Biochemist: What is the starting design, and how does it sit on the target? I have an antibody Fv and a WD40/YVTN/BNR-like repeat-containing protein from an unclassified Streptomyces, possibly just one domain of it.

The target sequence is: MNPAAPDVVLATTQEGIARSTDGGRTFGTDAAPVLAFTSWAGDDGLYGVDPGGTLNRSTDSGKSWKSVSTVPGGRPQALTAVTPQHLLVATQDGVYESKDGGKTFDKRLTVSST

The starting heavy and light variable domains are: VH: QVQLQQSDAELVKPGASVKISCKASGYNLTDFLMHWVKQKPEQGLEWIGYIYAGNDITKYNEKFKGKATLTADKSSSTAYMQLNSLTSEDSAVYFCKMDPYGYWGQGTTLTVSS VL: DIVMTQSQKFMSTSLGNRVSVTCKASQNVNNVLAWFQQKPGQSPKTLIYSLSNRHSGVPDRFTGSGSGTDFTLTINNVQSEDLAEYFCQQNELNVLTFGGGTKLEIK

Computed backbone of the complex, before any changes:
Amino acid sequence: MNPAAPDVVLATTQEGIARSTDGGRTFGTDAAPVLAFTSWAGDDGLYGVDPGGTLNRSTDSGKSWKSVSTVPGGRPQALTAVTPQHLLVATQDGVYESKDGGKTFDKRLTVSST
Amino acid sequence: QVQLQQSDAELVKPGASVKISCKASGYNLTDFLMHWVKQKPEQGLEWIGYIYAGNDITKYNEKFKGKATLTADKSSSTAYMQLNSLTSEDSAVYFCKMDPYGYWGQGTTLTVSS
Amino acid sequence: DIVMTQSQKFMSTSLGNRVSVTCKASQNVNNVLAWFQQKPGQSPKTLIYSLSNRHSGVPDRFTGSGSGTDFTLTINNVQSEDLAEYFCQQNELNVLTFGGGTKLEIK
């Protein structure tokens, strides 16, 4: 849910991401790309990563999307948009960090969890 | 070691159908998208569509809607492409391709001969 | 549809040289660009994904660069096994389109 537009809700469906503008009461029939995870950082920072690691961005709250890059590290496991420029993606190969809105990623040093 | 092993070459008559297989090993078929690509001799590569085996979502190039049907069998780790109503224009090499790693199958040659 | 154009169909070089293969997209594709190598009778082999990420096992003499609509695959210290055709590909919203290819020949 976008904090700046609390009535806009995204849901994962068999046909992609469905979008609601009435707080989840009804969903449109428009489909977004296949996305495994989404993360909001205001209206300018809606991000979605597909199962293959392709990162996408929407600047209209999920109405339309543009591919940005492919995150290294294999299958994504989580996505966090800290700001519109600062992204963290957990992957099978560790955590990758972007400070340029997802254009490039560097592997973050992992902290042992043993 | 990700590998994509495609079924053997096919020689078929016009009007027939063919089903080409792509067996994945070294990863879970449901982790990534599987694309299919056509290549005719001395021509470029042409995208047919993809399937995401996790929930069977497909997307097709408009040129191949009605021509190609993409399916996947998670239990055998195999993706399939069926081509219908074959003509000589369908004679080509067909590849499966996995994203984001960009692994390609070895290709399946289809010859449609009257 | 996003059209990918490789304006040079053929390039010739000598062993040890540096060559640049170029690719132009009809609209901005950000960094969702890949490069493949294909030898006669073989399937394509991925060299570069997401603009500049080298695929596993690809020698570091292959590098990808560019931005938005203009992209370059650079091959440093060309070796005999680099005799092949090279294709670019864009991946906007998982719809793939390919460049027409550039054949690299060694004098």

Structural biologist: The structures and effects on binding all come from a structure prediction model, so they are presumably sensible guesses, but none is a measurement. Numbering runs sequentially along each chain, without an antibody scheme.

The light chain lies along the target strand from K66 to T70. Light N31 makes a backbone-to-backbone hydrogen bond with target V68, light S50 bonds to the backbone of target T70, and light E92 forms a salt bridge with target K66. The heavy chain mostly meets loops: heavy Y52 rests on target V34 and P51, CDR-H3 lies over target G52 and G74, and heavy D31 pairs with target R75. This is our baseline, and any candidate that improves on it takes its place.

Biochemist: What happens with heavy Y52F/light S50T?

Structural biologist: The modelled interaction gets much weaker. In the baseline, heavy Y52 in CDR-H2 hydrogen-bonds to target R75 as well as covering V34 and P51, while light S50 in CDR-L2 fits against target T70. Phenylalanine lacks the hydroxyl, and threonine adds a methyl group that might crowd the strand. The candidate has no reliable pose, so I can't assign the loss to either mutation.

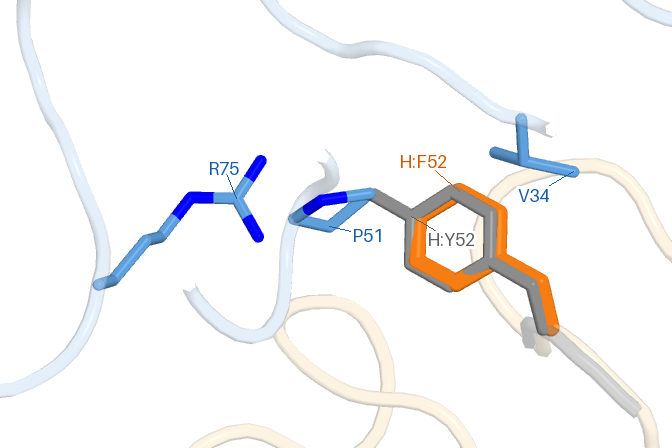
Heavy Y52F is overlaid on the baseline pose, with the old side chain gray, the new one orange, and target V34, P51 and R75 blue. Throughout, dashed lines are the polar contacts of just the one model drawn; the text goes by what most predictions agree on, which may be fewer bonds.

Biochemist: How about light N31R/L93N?

Structural biologist: That is a poorer predicted binder. Arginine at light 31 in CDR-L1 keeps the bonds to the backbone of target V68 and K103, stays against S69, and adds packing with K103. Asparagine at light 93 in CDR-L3 keeps its backbone bond to target S67 but gives up leucine's contact with target P33 and W65. Losing that nonpolar packing is a plausible cause, although the mutations come together.

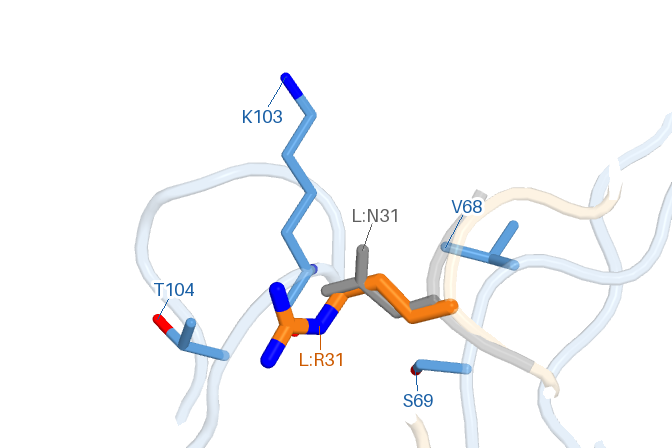
Light N31R is shown with target V68, S69, K103 and T104.

Biochemist: And light V32R alone?

Structural biologist: It is predicted to destabilize the complex severely. This CDR-L1 valine nestles against target S67 and S69, and with arginine the model cannot settle on a pose. I infer that a long, charged side chain has too little room so close to the strand.

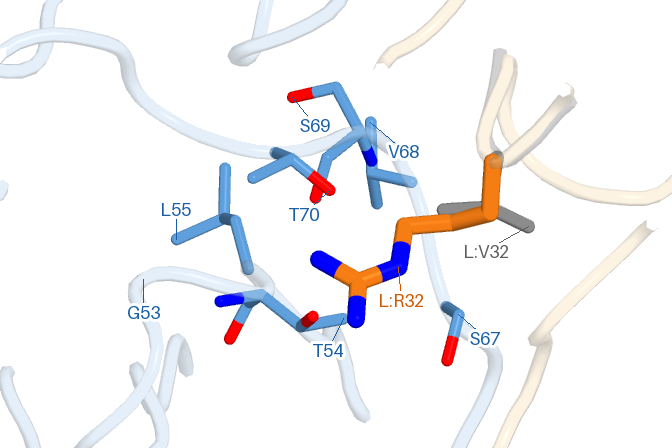
Light V32R is placed on the baseline pose near target T54, S67, S69 and T70.

Biochemist: What does heavy Y52M/N55L do?

Structural biologist: The modelled interaction gets stronger, and both CDR-H2 mutations enter the baseline. Methionine keeps the packing on target V34 and P51 without tyrosine's hydrogen bond to R75. Heavy 55 stays peripheral, grazing target T13 and Q14 as asparagine, and Q14 and V34 as leucine. Elsewhere, heavy F32 loses its contact with target R75. Flexible, nonpolar side chains may suit the valine and proline surface, but there is no clear new contact to explain the gain, and neither mutation can take sole credit.

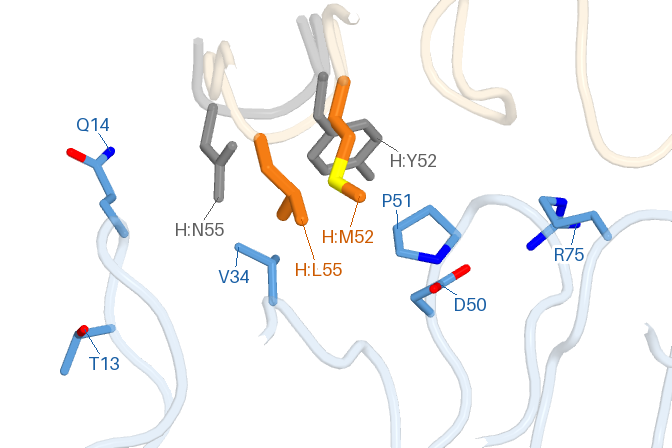
Heavy Y52M/N55L is shown with target T13, Q14, V34, P51 and R75.

Biochemist: Where does heavy D99V/light N91D take us?

Structural biologist: To a far poorer predicted binder. In the baseline, heavy D99 in CDR-H3 lies against target G52, and light N91 in CDR-L3 only brushes target T54, S67 and T70. The mutations remove a negative charge from one loop and add one to the other, which could upset their polar surroundings. Without a dependable pose, that remains conjecture.

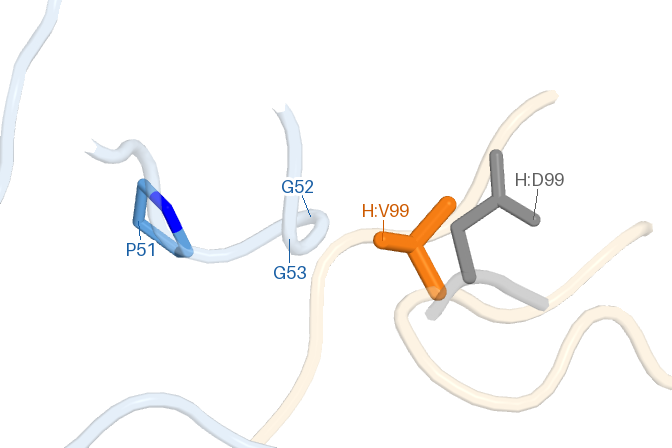
Heavy D99V is overlaid on the baseline pose beside target P51, G52 and G53.

Biochemist: What about heavy F32Y/light L93E?

Structural biologist: The pair is predicted to be very harmful. Heavy F32 in CDR-H1 has no consistent target contact in this baseline, whereas light L93 covers target P33 and W65. A carboxylate is probably a poor partner for those rings. The new pose is uncertain, though, and the added tyrosine hydroxyl may also contribute.

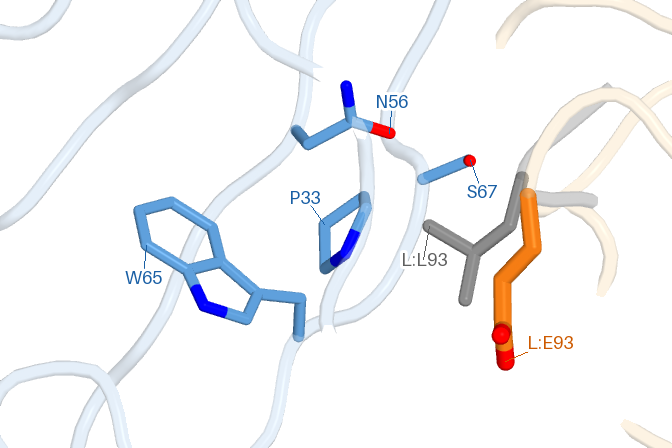
Light L93E is set on the baseline pose with target P33, N56, W65 and S67.

Biochemist: How does light E92T fare?

Structural biologist: The modelled interaction weakens sharply. This CDR-L3 glutamate lies along target K66 and S67, pairing with the lysine's charge and hydrogen-bonding to the serine's backbone. Threonine is shorter and neutral, so it cannot supply the salt bridge. No convincing pose emerges, which suggests that the glutamate is an anchor.

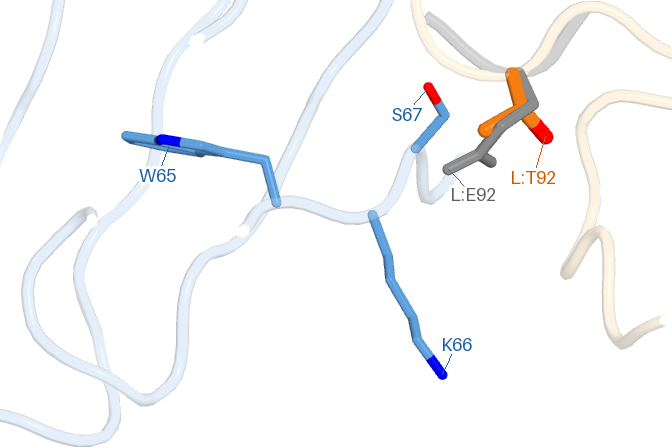
Light E92T is shown beside target W65, K66 and S67.

Biochemist: And light N30K?

Structural biologist: It is predicted to destabilize the complex greatly. Light N30 in CDR-L1 hydrogen-bonds to the backbone of target S67 and touches V68. A short amide seems well matched to that distance, while lysine may overshoot and brings positive charge near target K66. The model can't place this candidate reliably enough to check either idea.

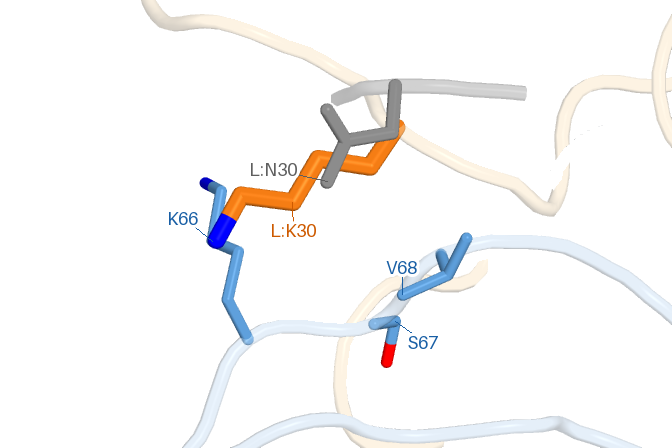
Light N30K is overlaid on the baseline pose along target K66, S67 and V68.

Biochemist: What comes of light N31D/Y49V?

Structural biologist: A much poorer predicted binder, with no settled pose. Light N31 bonds to the backbone of target V68 and K103, and light Y49, a framework residue, covers target T70 and P72. Aspartate could keep a backbone pairing, but its side chain lacks asparagine's hydrogen-bond donor. Valine lacks the reach of the aromatic ring. Either change could be responsible.

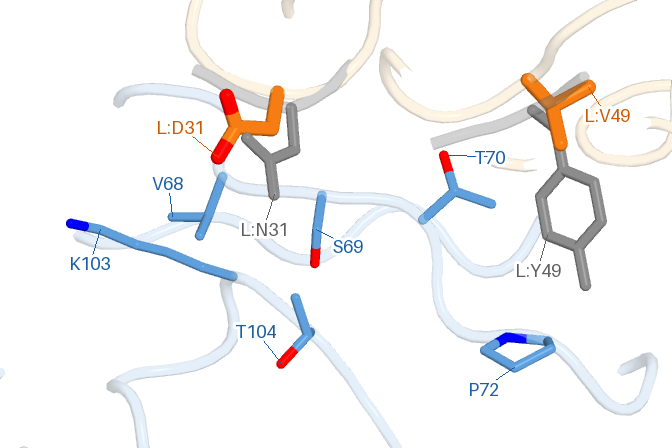
Light N31D/Y49V is shown with target V68, S69, T70, P72 and K103.

Biochemist: What is the effect of heavy L55N/light E92D?

Structural biologist: Together they are predicted to be strongly harmful. Heavy 55, which only skims target Q14 and V34, returns to its original asparagine. Light 92 keeps its charge but loses a methylene, so it may no longer reach both target K66 and the S67 backbone. That would make length important too, but the pose is unresolved and the reversion may share the blame.

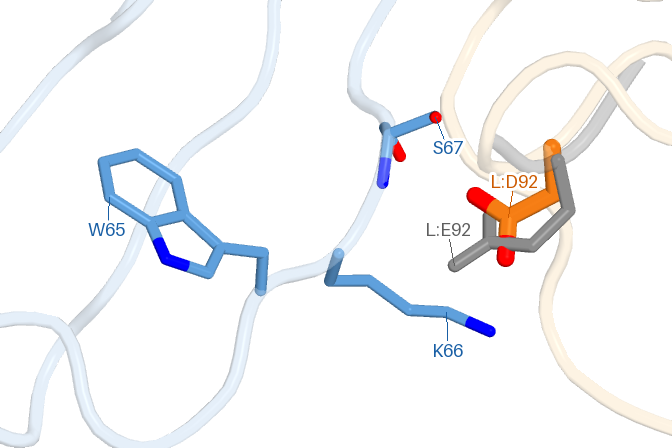
Light E92D is placed on the baseline pose beside target W65, K66 and S67.

Biochemist: How about heavy D99S/P100V?

Structural biologist: The modelled interaction gets far weaker. Serine at heavy 99 hardly reaches target G52, where aspartate makes steady contact. Valine at heavy 100 keeps proline's contact with target G52 but trades G74 for T70. Those shifts look modest for so large a loss. Perhaps the aspartate and the rigid proline help shape CDR-H3 to fit over the target's glycines.

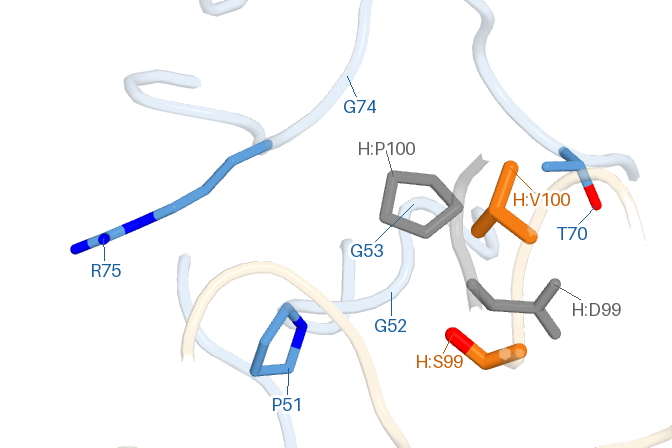
Heavy D99S/P100V is shown with target G52, T70, G74 and R75.

Biochemist: And heavy D99N by itself?

Structural biologist: It makes a much poorer predicted binder. Asparagine is nearly the same size as aspartate, yet the contact with target G52 disappears and nothing steady replaces it. Valine, serine and asparagine all remove the charge here, so the carboxylate probably matters. Glycine offers no charged partner, so its role may be to organize the antibody loop.

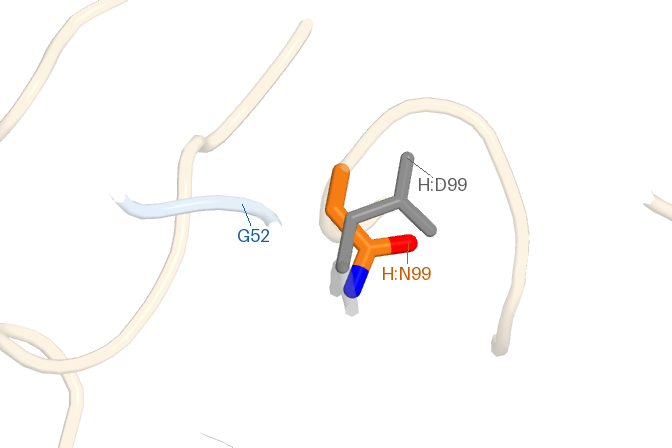
Heavy D99N is shown next to target G52.

Biochemist: What happens with heavy F32I?

Structural biologist: It is predicted to stabilize the complex, and it joins the baseline. Neither the phenylalanine nor the isoleucine holds a steady contact with the target, so contacts don't explain the gain. A smaller aliphatic side chain might let CDR-H1 or its neighbours settle more favorably.

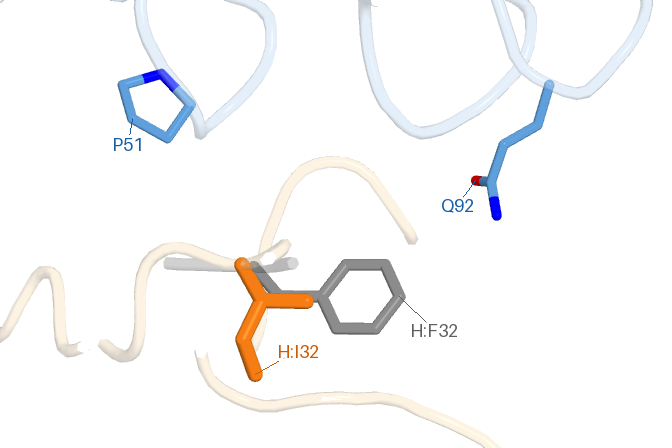
Heavy F32I is shown with target P51 and Q92.

Biochemist: What does light S50I do?

Structural biologist: The mutation is predicted to be very harmful. Serine sits against target T70 and hydrogen-bonds to its backbone, while the isoleucine candidate has no trustworthy pose. Isoleucine removes the hydroxyl and, like threonine earlier, branches close to the backbone. Both results fit a site with little spare room.

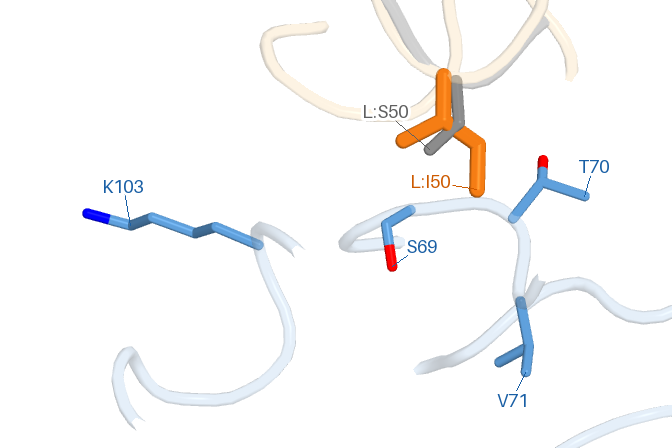
Light S50I is overlaid on the baseline pose near target S69, T70, V71 and K103.

Biochemist: And light S50N/E92K?

Structural biologist: The modelled interaction becomes much weaker. Asparagine at light 50 keeps the contacts with target T70, adding packing on S69 and a bond to the K103 backbone. Lysine at light 92, however, loses the salt bridge to target K66 and only grazes S67. Hydrogen bonds from light N28 to target K66 and from light N91 to target T54 also vanish. Repulsion between the lysines is a likely cause, though the larger residue at light 50 may carry its own cost.

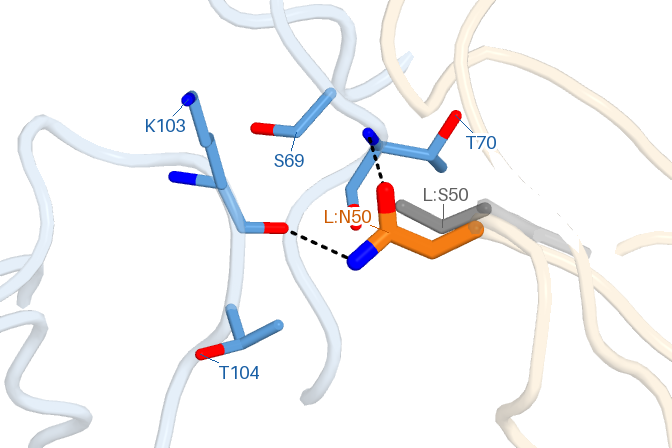
Light S50N is shown with target S69, T70, K103 and T104.

Biochemist: Which design comes out best overall?

Structural biologist: The one carrying heavy F32I/Y52M/N55L with the light chain unchanged. It is a far better predicted binder than the start, and its interface is modelled with confidence.

Its sequences are: VH: QVQLQQSDAELVKPGASVKISCKASGYNLTDILMHWVKQKPEQGLEWIGYIMAGLDITKYNEKFKGKATLTADKSSSTAYMQLNSLTSEDSAVYFCKMDPYGYWGQGTTLTVSS VL: DIVMTQSQKFMSTSLGNRVSVTCKASQNVNNVLAWFQQKPGQSPKTLIYSLSNRHSGVPDRFTGSGSGTDFTLTINNVQSEDLAEYFCQQNELNVLTFGGGTKLEIK

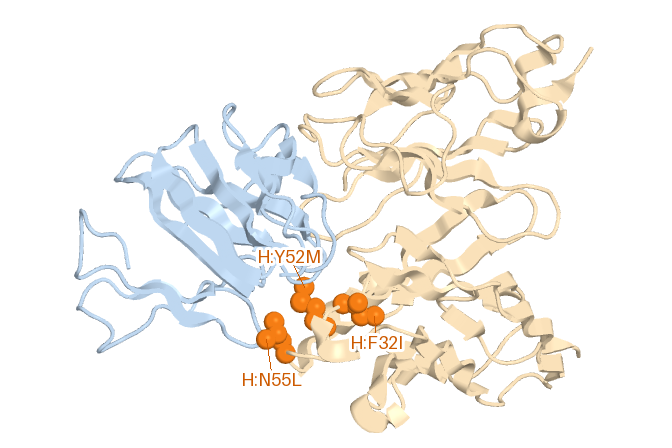
The whole final complex has the target in pale blue and the binder in pale orange, with side chains that differ from the start as orange spheres.

Biochemist: So what does this target want from a binder?

Structural biologist: The predictions favor a close, largely polar fit to the target strand from K66 to T70. That means glutamate at light 92 for target K66, short amides at light 30 and 31 for the target backbone, a compact valine at light 32 and a small serine at light 50. Around these, light Y49 covers target T70 and P72, light L93 gives target P33 and W65 a nonpolar partner, and light N91 and N94 hydrogen-bond to target T54, with N94 also reaching target D50.

On the heavy chain, they favor keeping D99 and P100 over the target's glycines, with isoleucine at 32 and the nonpolar pair M52 and L55 near target V34. Heavy D31 pairs with target R75, heavy I57 rests on target Q14 and V34, and heavy Y101 bonds to target Q92 and the R75 backbone, though no candidate tests those positions.

The predictions argue against long, positive side chains at light 30, 32 and 92, against branching at light 50, and against neutralizing light E92 or heavy D99. Less certainly, they disfavor polar replacements for light L93. They favor preserving the strand contacts and adjusting the nonpolar side chains of CDR-H1 and CDR-H2.